The starting design is a 91-residue minibinder set against an acyl-CoA hydrolase from Gammaproteobacteria. Structures and binding outcomes here are all computed, not measured.

Target sequence: MITQAAKPVSVSAIHDHTYKIFPNDLNSTETVFGGLIMATLDRVASVVAERHSGKSCVTASVDAMHFLKPAKRGDILIFQASINRSWQTSMEVGVRVLAEDYRTGDRRHMVSAYFTFVATDENGVKTSVPQVIAETEDEKRRYQEAGDRRDRRRQEAEARRSRK

Starting binder: MKKLTLEEAKELARAWKEYPEYDASSVEPAEYPDGTPVFFIILEKDDGTQHAMPLYDDFDINFINKAVFKGKDLTNVELFDAIEEFVYGDD

Co-folded model of the target and the binder:
């Protein structure tokens, strides 16, 4: 465990974690509960973070979450997650949910978000994570954009602390 | 640290809202697929995008709870600051 070779995005990615919507999953407006989506995304994203780091990980935050289109009764939800970038002890995992009409196979982009995970040892102390190797053009773009988002989040936190 | 209640989660969400980049806060109770309960604190920005943070009532699941809330009674503001320092303080 003393060596932390960099890892490609593809080693940890999840492309097709599926869940079928049942009647009990719907709220009073016949849409899926947001909590169900968020909780499922958190679990799927945490698998990506754990595969990448080889460590237990905690979700520190979920950013830029925007529900684009509702899911309907009977839709198949497809959860996708891949690591965008890592830092010393933290990682950003990008996630997306598609809603698939089971009758036609048509897919709609339902939600995307960015999860920040922190890797920890058995005592809950932050521990190091491998660097990310971005191989495709999309992975390289996501890698750069994750850096920009992280810098903004850090600047915002710093500004809040200085106002105190 | 005691088990987190819905009312305590709402109080934490209000303390987080005290920071000016967020317009609204709410708490979404949920369950993970294995039945584990969780609260999501949800903060909304001007442009309609959301920031969320999961909080557990079981500290063995959430490292931040174990590292930050380890038997300490923190005010809501101190808790929020401690979480941010944990995430950003050494990167």
């Amino acid at each position: 465990m003393i060596t932390q070779a960099a890892k490609p995005v593809s080693v940890s990615a999840i492309h097709d974690h599926t869940y079928k919507i049942f009647p009990n999953d719907l709220n009073s407006t016949e849409t899926v509960f947001g909590g169900l989506i968020m909780a499922t995304l958190d679990r799927v994203a945490s698998v990506v973070a754990e595969r990448h780091s080889g460590k237990s990980c905690v979700t520190a935050s979920v950013d830029a979450m925007h529900f684009l289109k509702p899911a309907k009764r009977g839709d198949i939800l497809i959860f996708q997650a891949s690591i965008n970038r890592s830092w010393q002890t933290s990682m950003e995992v990008g996630v997306r949910v598609l809603a698939e009409d089971y009758r036609t196979g048509d897919r709609r982009h339902m939600v995307s978000a960015y999860f920040t995970f922190v890797a920890t040892d058995e005592n809950g102390v932050k521990t190091s994570v491998p660097q990310v190797i971005a191989e495709t053009e999309d992975e390289k773009r996501r890698y750069q954009e994750a850096g920009d988002r992280r810098d903004r989040r850090r600047q915002e936190a710093e500004a809040r602390r200085s106002r105190k | 640290m005691k088990k987190l209640t819905l009312e305590e989660a709402k109080e934490l969400a209000r303390a987080w809202k005290e920071y000016p980049e967020y317009d609204a806060s709410s708490v979404e109770p949920a369950e993970y697929p294995d039945g584990t309960p969780v609260f999501f604190i949800i903060l909304e920005k001007d442009d309609g995008t959301q920031h969320a943070m999961p909080l557990y009532d079981d500290f063995d699941i959430n490292f931040i709870n174990k590292a930050v809330f380890k038997g300490k009674d923190l005010t809501n503001v101190e808790l929020f600051d401690a979480i941010e320092e944990f995430v950003y303080g050494d990167d």

The binder's third strand pairs, backbone to backbone, with target Val62, Ala64 and Met65. Its first two strands cover the target helix running from Gly35 to Arg43. Its last helix and acidic tail meet target Lys126 and an arginine-rich helix that includes Arg150, Arg153 and Arg160. Each candidate makes substitutions in the best design so far and is compared with it.

## Candidate 1

Pro20Ile + Tyr88Phe greatly improves predicted binding. Binder residue 20 shifts its packing from target Arg163 to Arg160. Phe88 leaves target Ala157 but stays against Arg150, Arg153 and Arg154, whose long side chains offer a ring somewhere to rest. Salt bridges to target Arg160 and Glu156 disappear, so better nonpolar packing may outweigh them. Neither substitution can be credited alone, and both are carried forward.

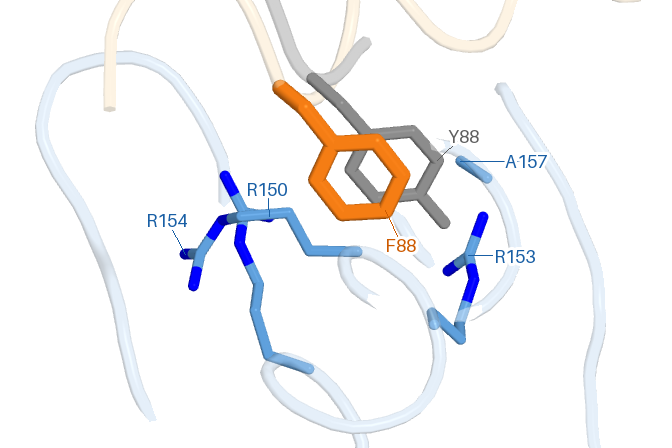
Tyr88Phe beside target Arg150, Arg153, Arg154 and Ala157, with the old side chain gray, the new one orange and target residues blue. In every panel, a dashed line is a polar contact in that particular model; the text follows the consensus of the predictions, so the two can differ.

## Candidate 2

Glu21Val + Glu28Asn + Glu31Tyr + Lys66Leu is a far poorer predicted binder. No reliable placement emerges, so the new contacts are unknown. Binder Glu21 had a salt bridge to target Arg163, and Glu28 a hydrogen bond to the backbone of target Gly35; removing those carboxylates may contribute.

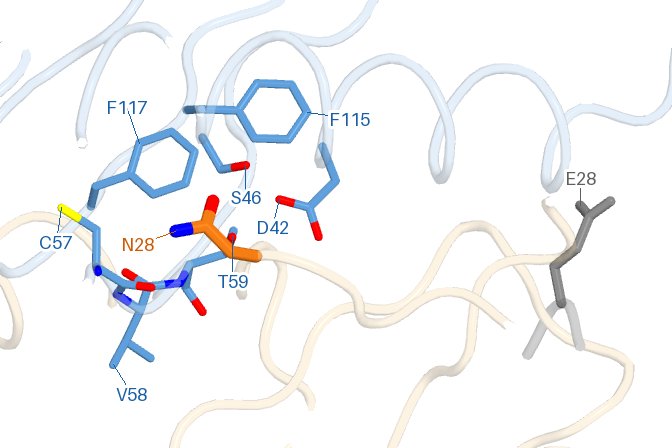
Glu28Asn, with the variant laid onto the earlier pose, and target Asp42, Ser46, Val58 and Thr59.

## Candidate 3

Glu28Thr + Phe63Lys reduces predicted binding. The shorter Thr28 only grazes target Gly35 and loses the hydrogen bond. Lys63 gives up the ring's packing on target Val58, a nonpolar partner ill suited to a charge. Binder Ile64 moves onto that valine, apparently without making up the difference.

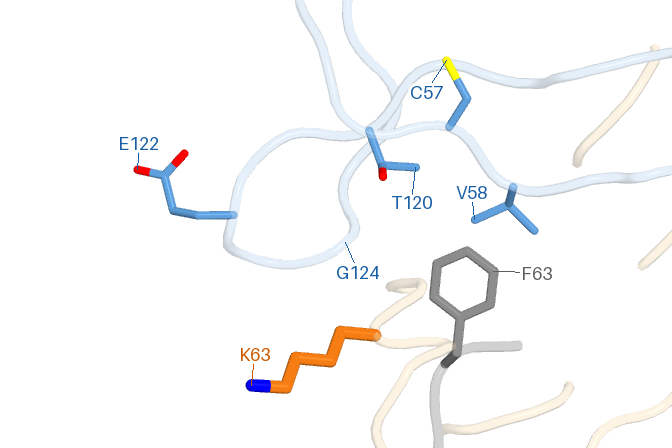
Phe63Lys with target Cys57, Val58 and Gly124.

## Candidate 4

Ala52Gly + Ala67Ile + Glu84Tyr + Val87Phe underperforms in silico. Gly52 keeps its backbone pairing with target Val62 but has no side chain to pack there. Tyr84 trades salt bridges with target Arg160 and Arg161 for packing on Arg153. Phe87 reaches target Val58 and Ala60 but loses the backbone hydrogen bond to Arg150. The added bulk seems not to repay these losses.

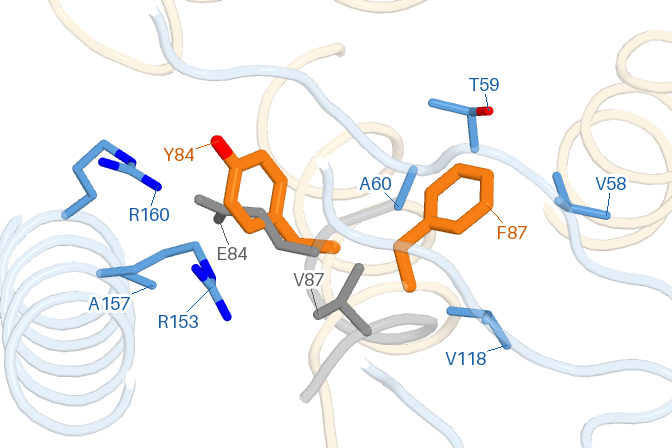
Val87Phe and Glu84Tyr with target Val58, Ala60, Arg153 and Arg160.

## Candidate 5

Glu28Asp + Asp81Glu + Glu85Phe + Asp90Phe is computed to be strongly unfavorable, and the binder finds no dependable pose. Aspartate may be too short to reach target Gly35 as Glu28 did. The phenylalanines also remove negative charge near target Lys126, including the salt bridge from binder Asp90.

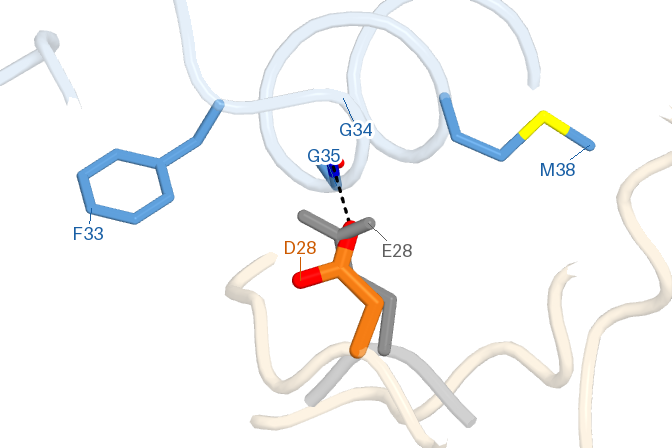
Glu28Asp with target Phe33, Gly34, Gly35 and Met38.

## Candidate 6

With Asp34Leu + Phe63Arg + Ile83Arg + Phe88Tyr, predicted binding falls sharply and the docking becomes uncertain. The binder gives up the acid that paired with target Arg43 and the ring that packed on Val58, while adding positive charge against an already basic surface. Tyr88 was present in the starting design, so it seems unlikely to explain the lost pose alone.

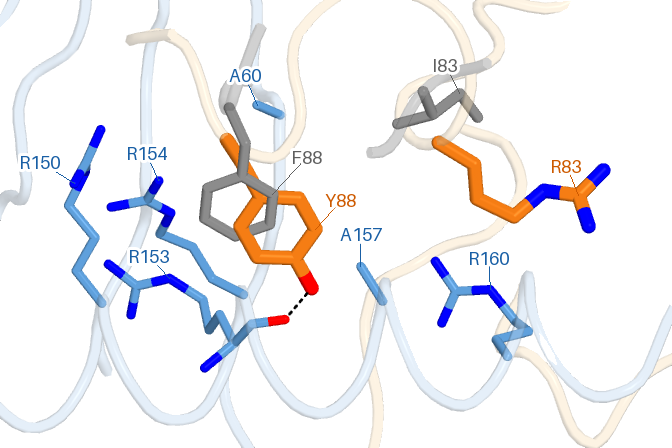
Phe88Tyr and Ile83Arg with target Ala60, Arg150, Arg153 and Arg154.

## Candidate 7

Phe40Leu + Gln50Leu + His51Arg + Phe63Lys gives a much poorer predicted binder. Leu40 holds target Met38 but loses Ala39, Leu50 drops the backbone pairing with Met65, and Lys63 leaves Val58. Arg51 forms a salt bridge with target Asp63, yet also sits near Arg153 and Arg160, where repulsion could cancel the benefit.

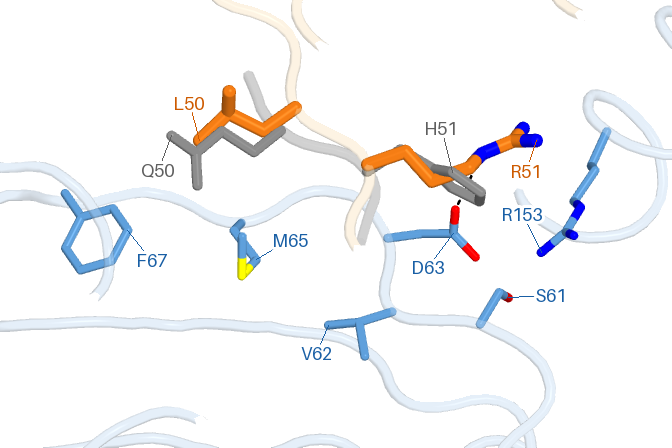
Gln50Leu and His51Arg with target Asp63, Met65, Phe67 and Arg153.

## Candidate 8

Glu31Arg + Gln50Met leaves predicted binding essentially unchanged and is not kept. Binder residue 31 merely brushes target Ala39 with either charge. Met50 adds packing on target Phe67 but loses the backbone pairing with Met65, which may be an even exchange.

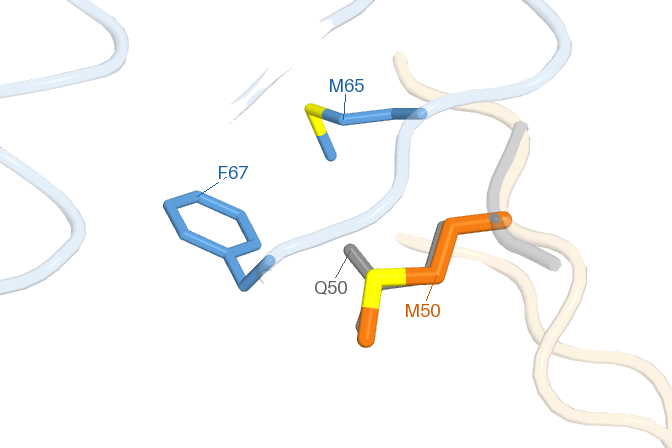
Gln50Met with target Met65 and Phe67.

## Candidate 9

Glu28Arg + Asp90Tyr underperforms badly in silico. Arg28 only skims target Phe33 to Gly35, without the glutamate's hydrogen bond. Tyr90 packs on target Gln88 and Thr89 but cannot keep the salt bridge to Lys126. Both substitutions remove an acid that had a specific partner, a plausible source of the damage.

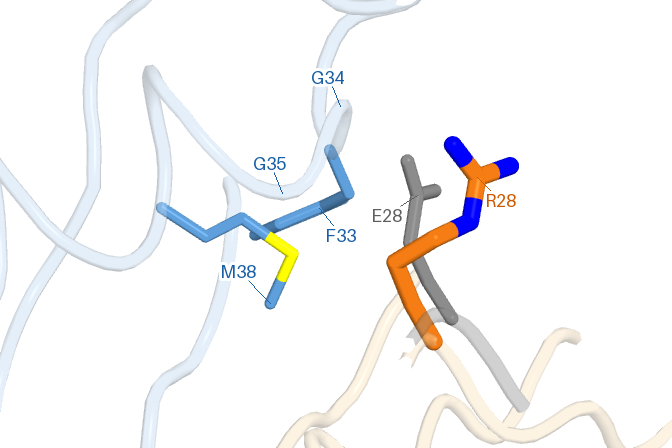
Glu28Arg with target Phe33, Gly34, Gly35 and Met38.

## Candidate 10

Predicted binding is reduced by Glu28Thr + Tyr32Ala. Thr28 packs on target Met38 instead of bonding to Gly35. Ala32 still touches target Arg43, but the tyrosine's packing on Ala39 and Asp42 is gone, as is its hydrogen bond to Asp42. The binder's hold on this helix probably loosens.

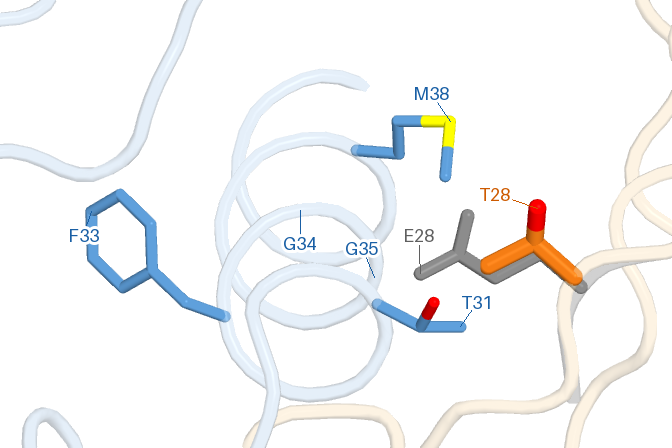
Glu28Thr with target Phe33, Gly34, Gly35 and Met38.

## Candidate 11

Glu21Trp + Lys66Asn is computed to be unfavorable. Trp21 packs on target Arg163 where the glutamate formed a salt bridge, while binder residue 66 has no lasting contact in either form. This suggests that the arginine prefers an opposite charge to a large ring.

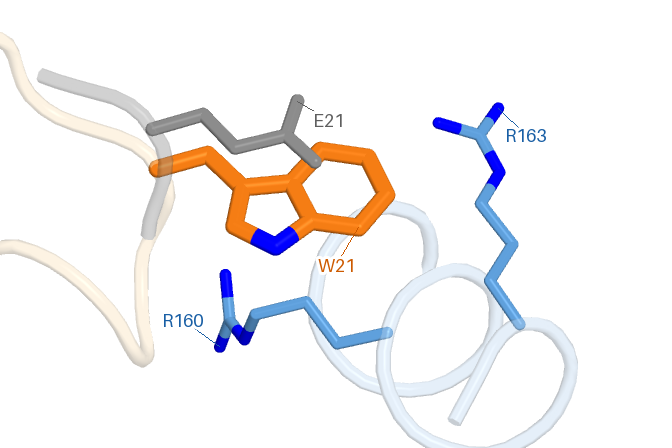
Glu21Trp with target Arg160 and Arg163.

## Candidate 12

Phe86Lys + Phe88Trp yields a poorer predicted binder. Lys86 retains the backbone hydrogen bond to target Lys126, but loses packing on it and on Val118, and brings a like charge. Trp88 gains packing on target Thr116 and backbone hydrogen bonds to Arg150 and Arg154. The loss at binder position 86 may mask a tolerable tryptophan.

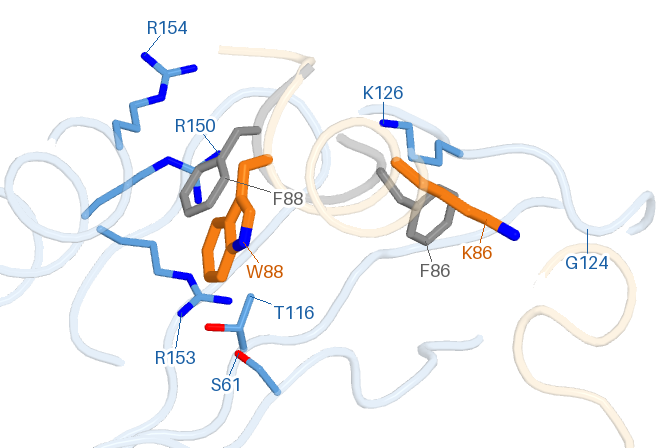
Phe88Trp and Phe86Lys with target Thr116, Lys126, Arg150, Arg153 and Arg154.

## Candidate 13

Ala24Lys + Gln50Met outperforms the best design so far in silico, and both substitutions are kept. Met50 now packs on target Phe33 and Ala64 rather than Met65, a nonpolar setting that suits methionine. Binder Asp81 gains a salt bridge to target Arg161, while Lys24 has no stable target contact. Because Gln50Met brought no net gain alongside Glu31Arg, its own share remains uncertain.

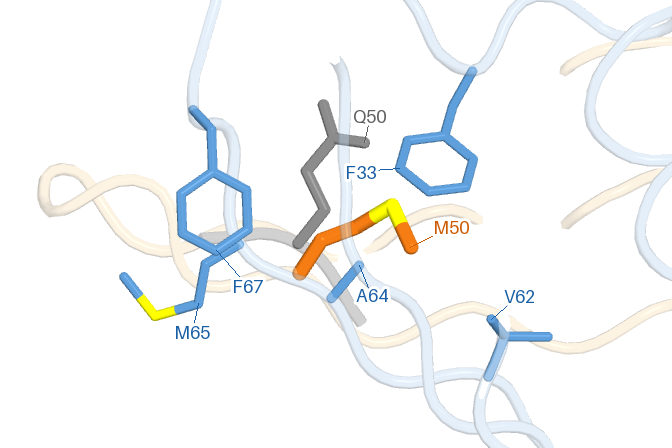
Gln50Met with target Phe33, Ala64, Met65 and Phe67.

## Candidate 14

Asp47Val + Gly48Asp lowers predicted binding. Binder residue 47 stays clear of the target, and Asp48 gains a backbone hydrogen bond to target His66. The contacts do not explain the decline; the binder's turn may need glycine's flexibility.

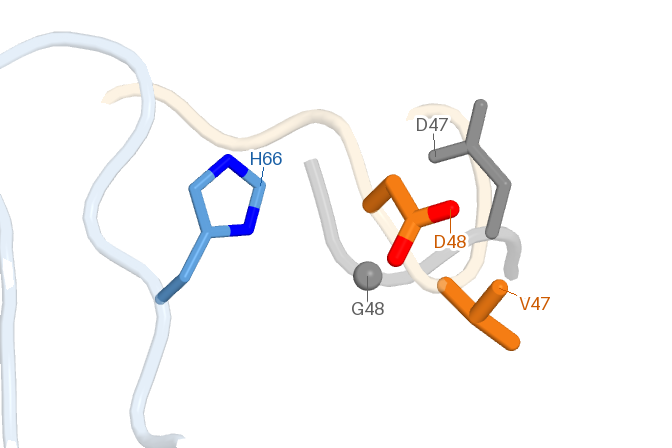
Gly48Asp and Asp47Val with target His66.

## Candidate 15

Tyr19Thr + Ala30His is computed to be highly unfavorable. Thr19 loses the ring's packing on target Arg160, and neighboring binder Ile20 lets go too. His30 adds contact with target Ala39, but its bulk against Gly35 may displace the strand: nearby binder Pro33 no longer packs on target Arg43.

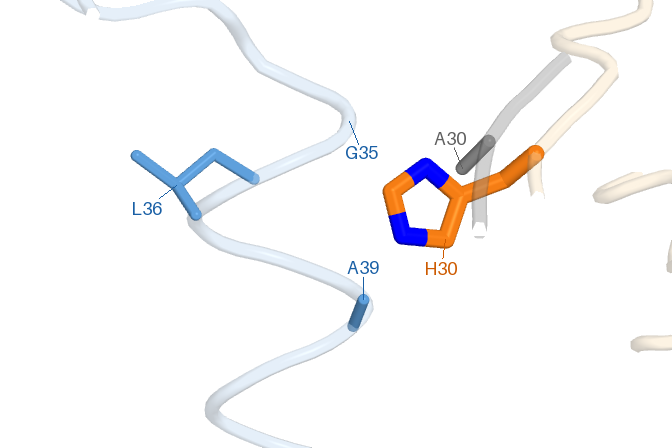
Ala30His with target Gly35, Leu36 and Ala39.

## Candidate 16

Ile61Leu + Asn65Leu + Phe69Val + Glu85Asp improves predicted binding, and all are retained. Asp85 forms a salt bridge with target Arg161, whereas the glutamate only grazed Lys126. The other substituted residues make no consistent target contact but may adjust the binder's fold, since binder Ile64 now packs on target Val58 and Gly48 pairs with the backbone of target His66. No single substitution can be credited.

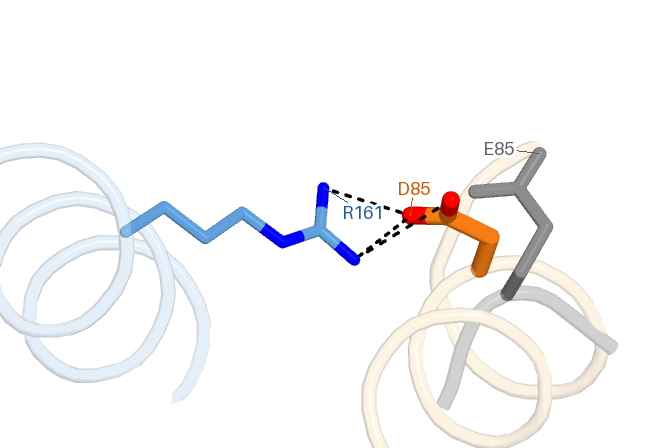
Glu85Asp with target Arg161.

## What the target wants

Candidate 16 is the best design overall and a far better predicted binder than the start. It carries Pro20Ile + Ala24Lys + Gln50Met + Ile61Leu + Asn65Leu + Phe69Val + Glu85Asp + Tyr88Phe.

Its sequence: MKKLTLEEAKELARAWKEYIEYDKSSVEPAEYPDGTPVFFIILEKDDGTMHAMPLYDDFDLNFILKAVVKGKDLTNVELFDAIEDFVFGDD

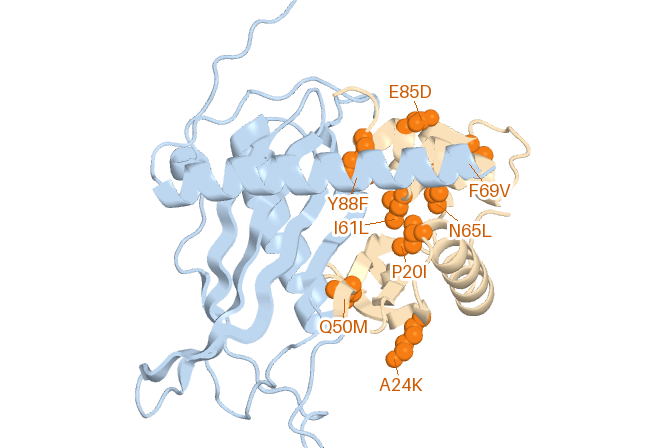
The whole final complex, target pale blue and binder pale orange, with side chains that differ from the start as orange spheres.

Since substitutions always came in groups, preferences at single positions are inferences. The predictions favor a binder strand paired along target Val62 to His66, with glycine at binder position 48, methionine at 50 and a hydrogen-bonding histidine at 51. Against the target's Gly35 helix they favor a small binder Ala30 and aromatic Tyr32 and Phe40, together with Glu28; every candidate replacing that glutamate fared worse. Target Val58 and Ala60 suit the nonpolar binder residues Phe63, Ile64 and Val87.

On the target's basic surface, the predictions favor both rings and acids. Binder Tyr19, Phe86 and Phe88 rest on target Arg160, Lys126 and Arg150 with Arg153, respectively. Acids at binder positions 21, 81, 85, 90 and 91 pair with the surrounding arginines and lysine. The predictions argue against trading paired acids for bulky neutral residues, shrinking the packed rings, or placing positive charge beside target Val58, Lys126 or the arginine-rich helix.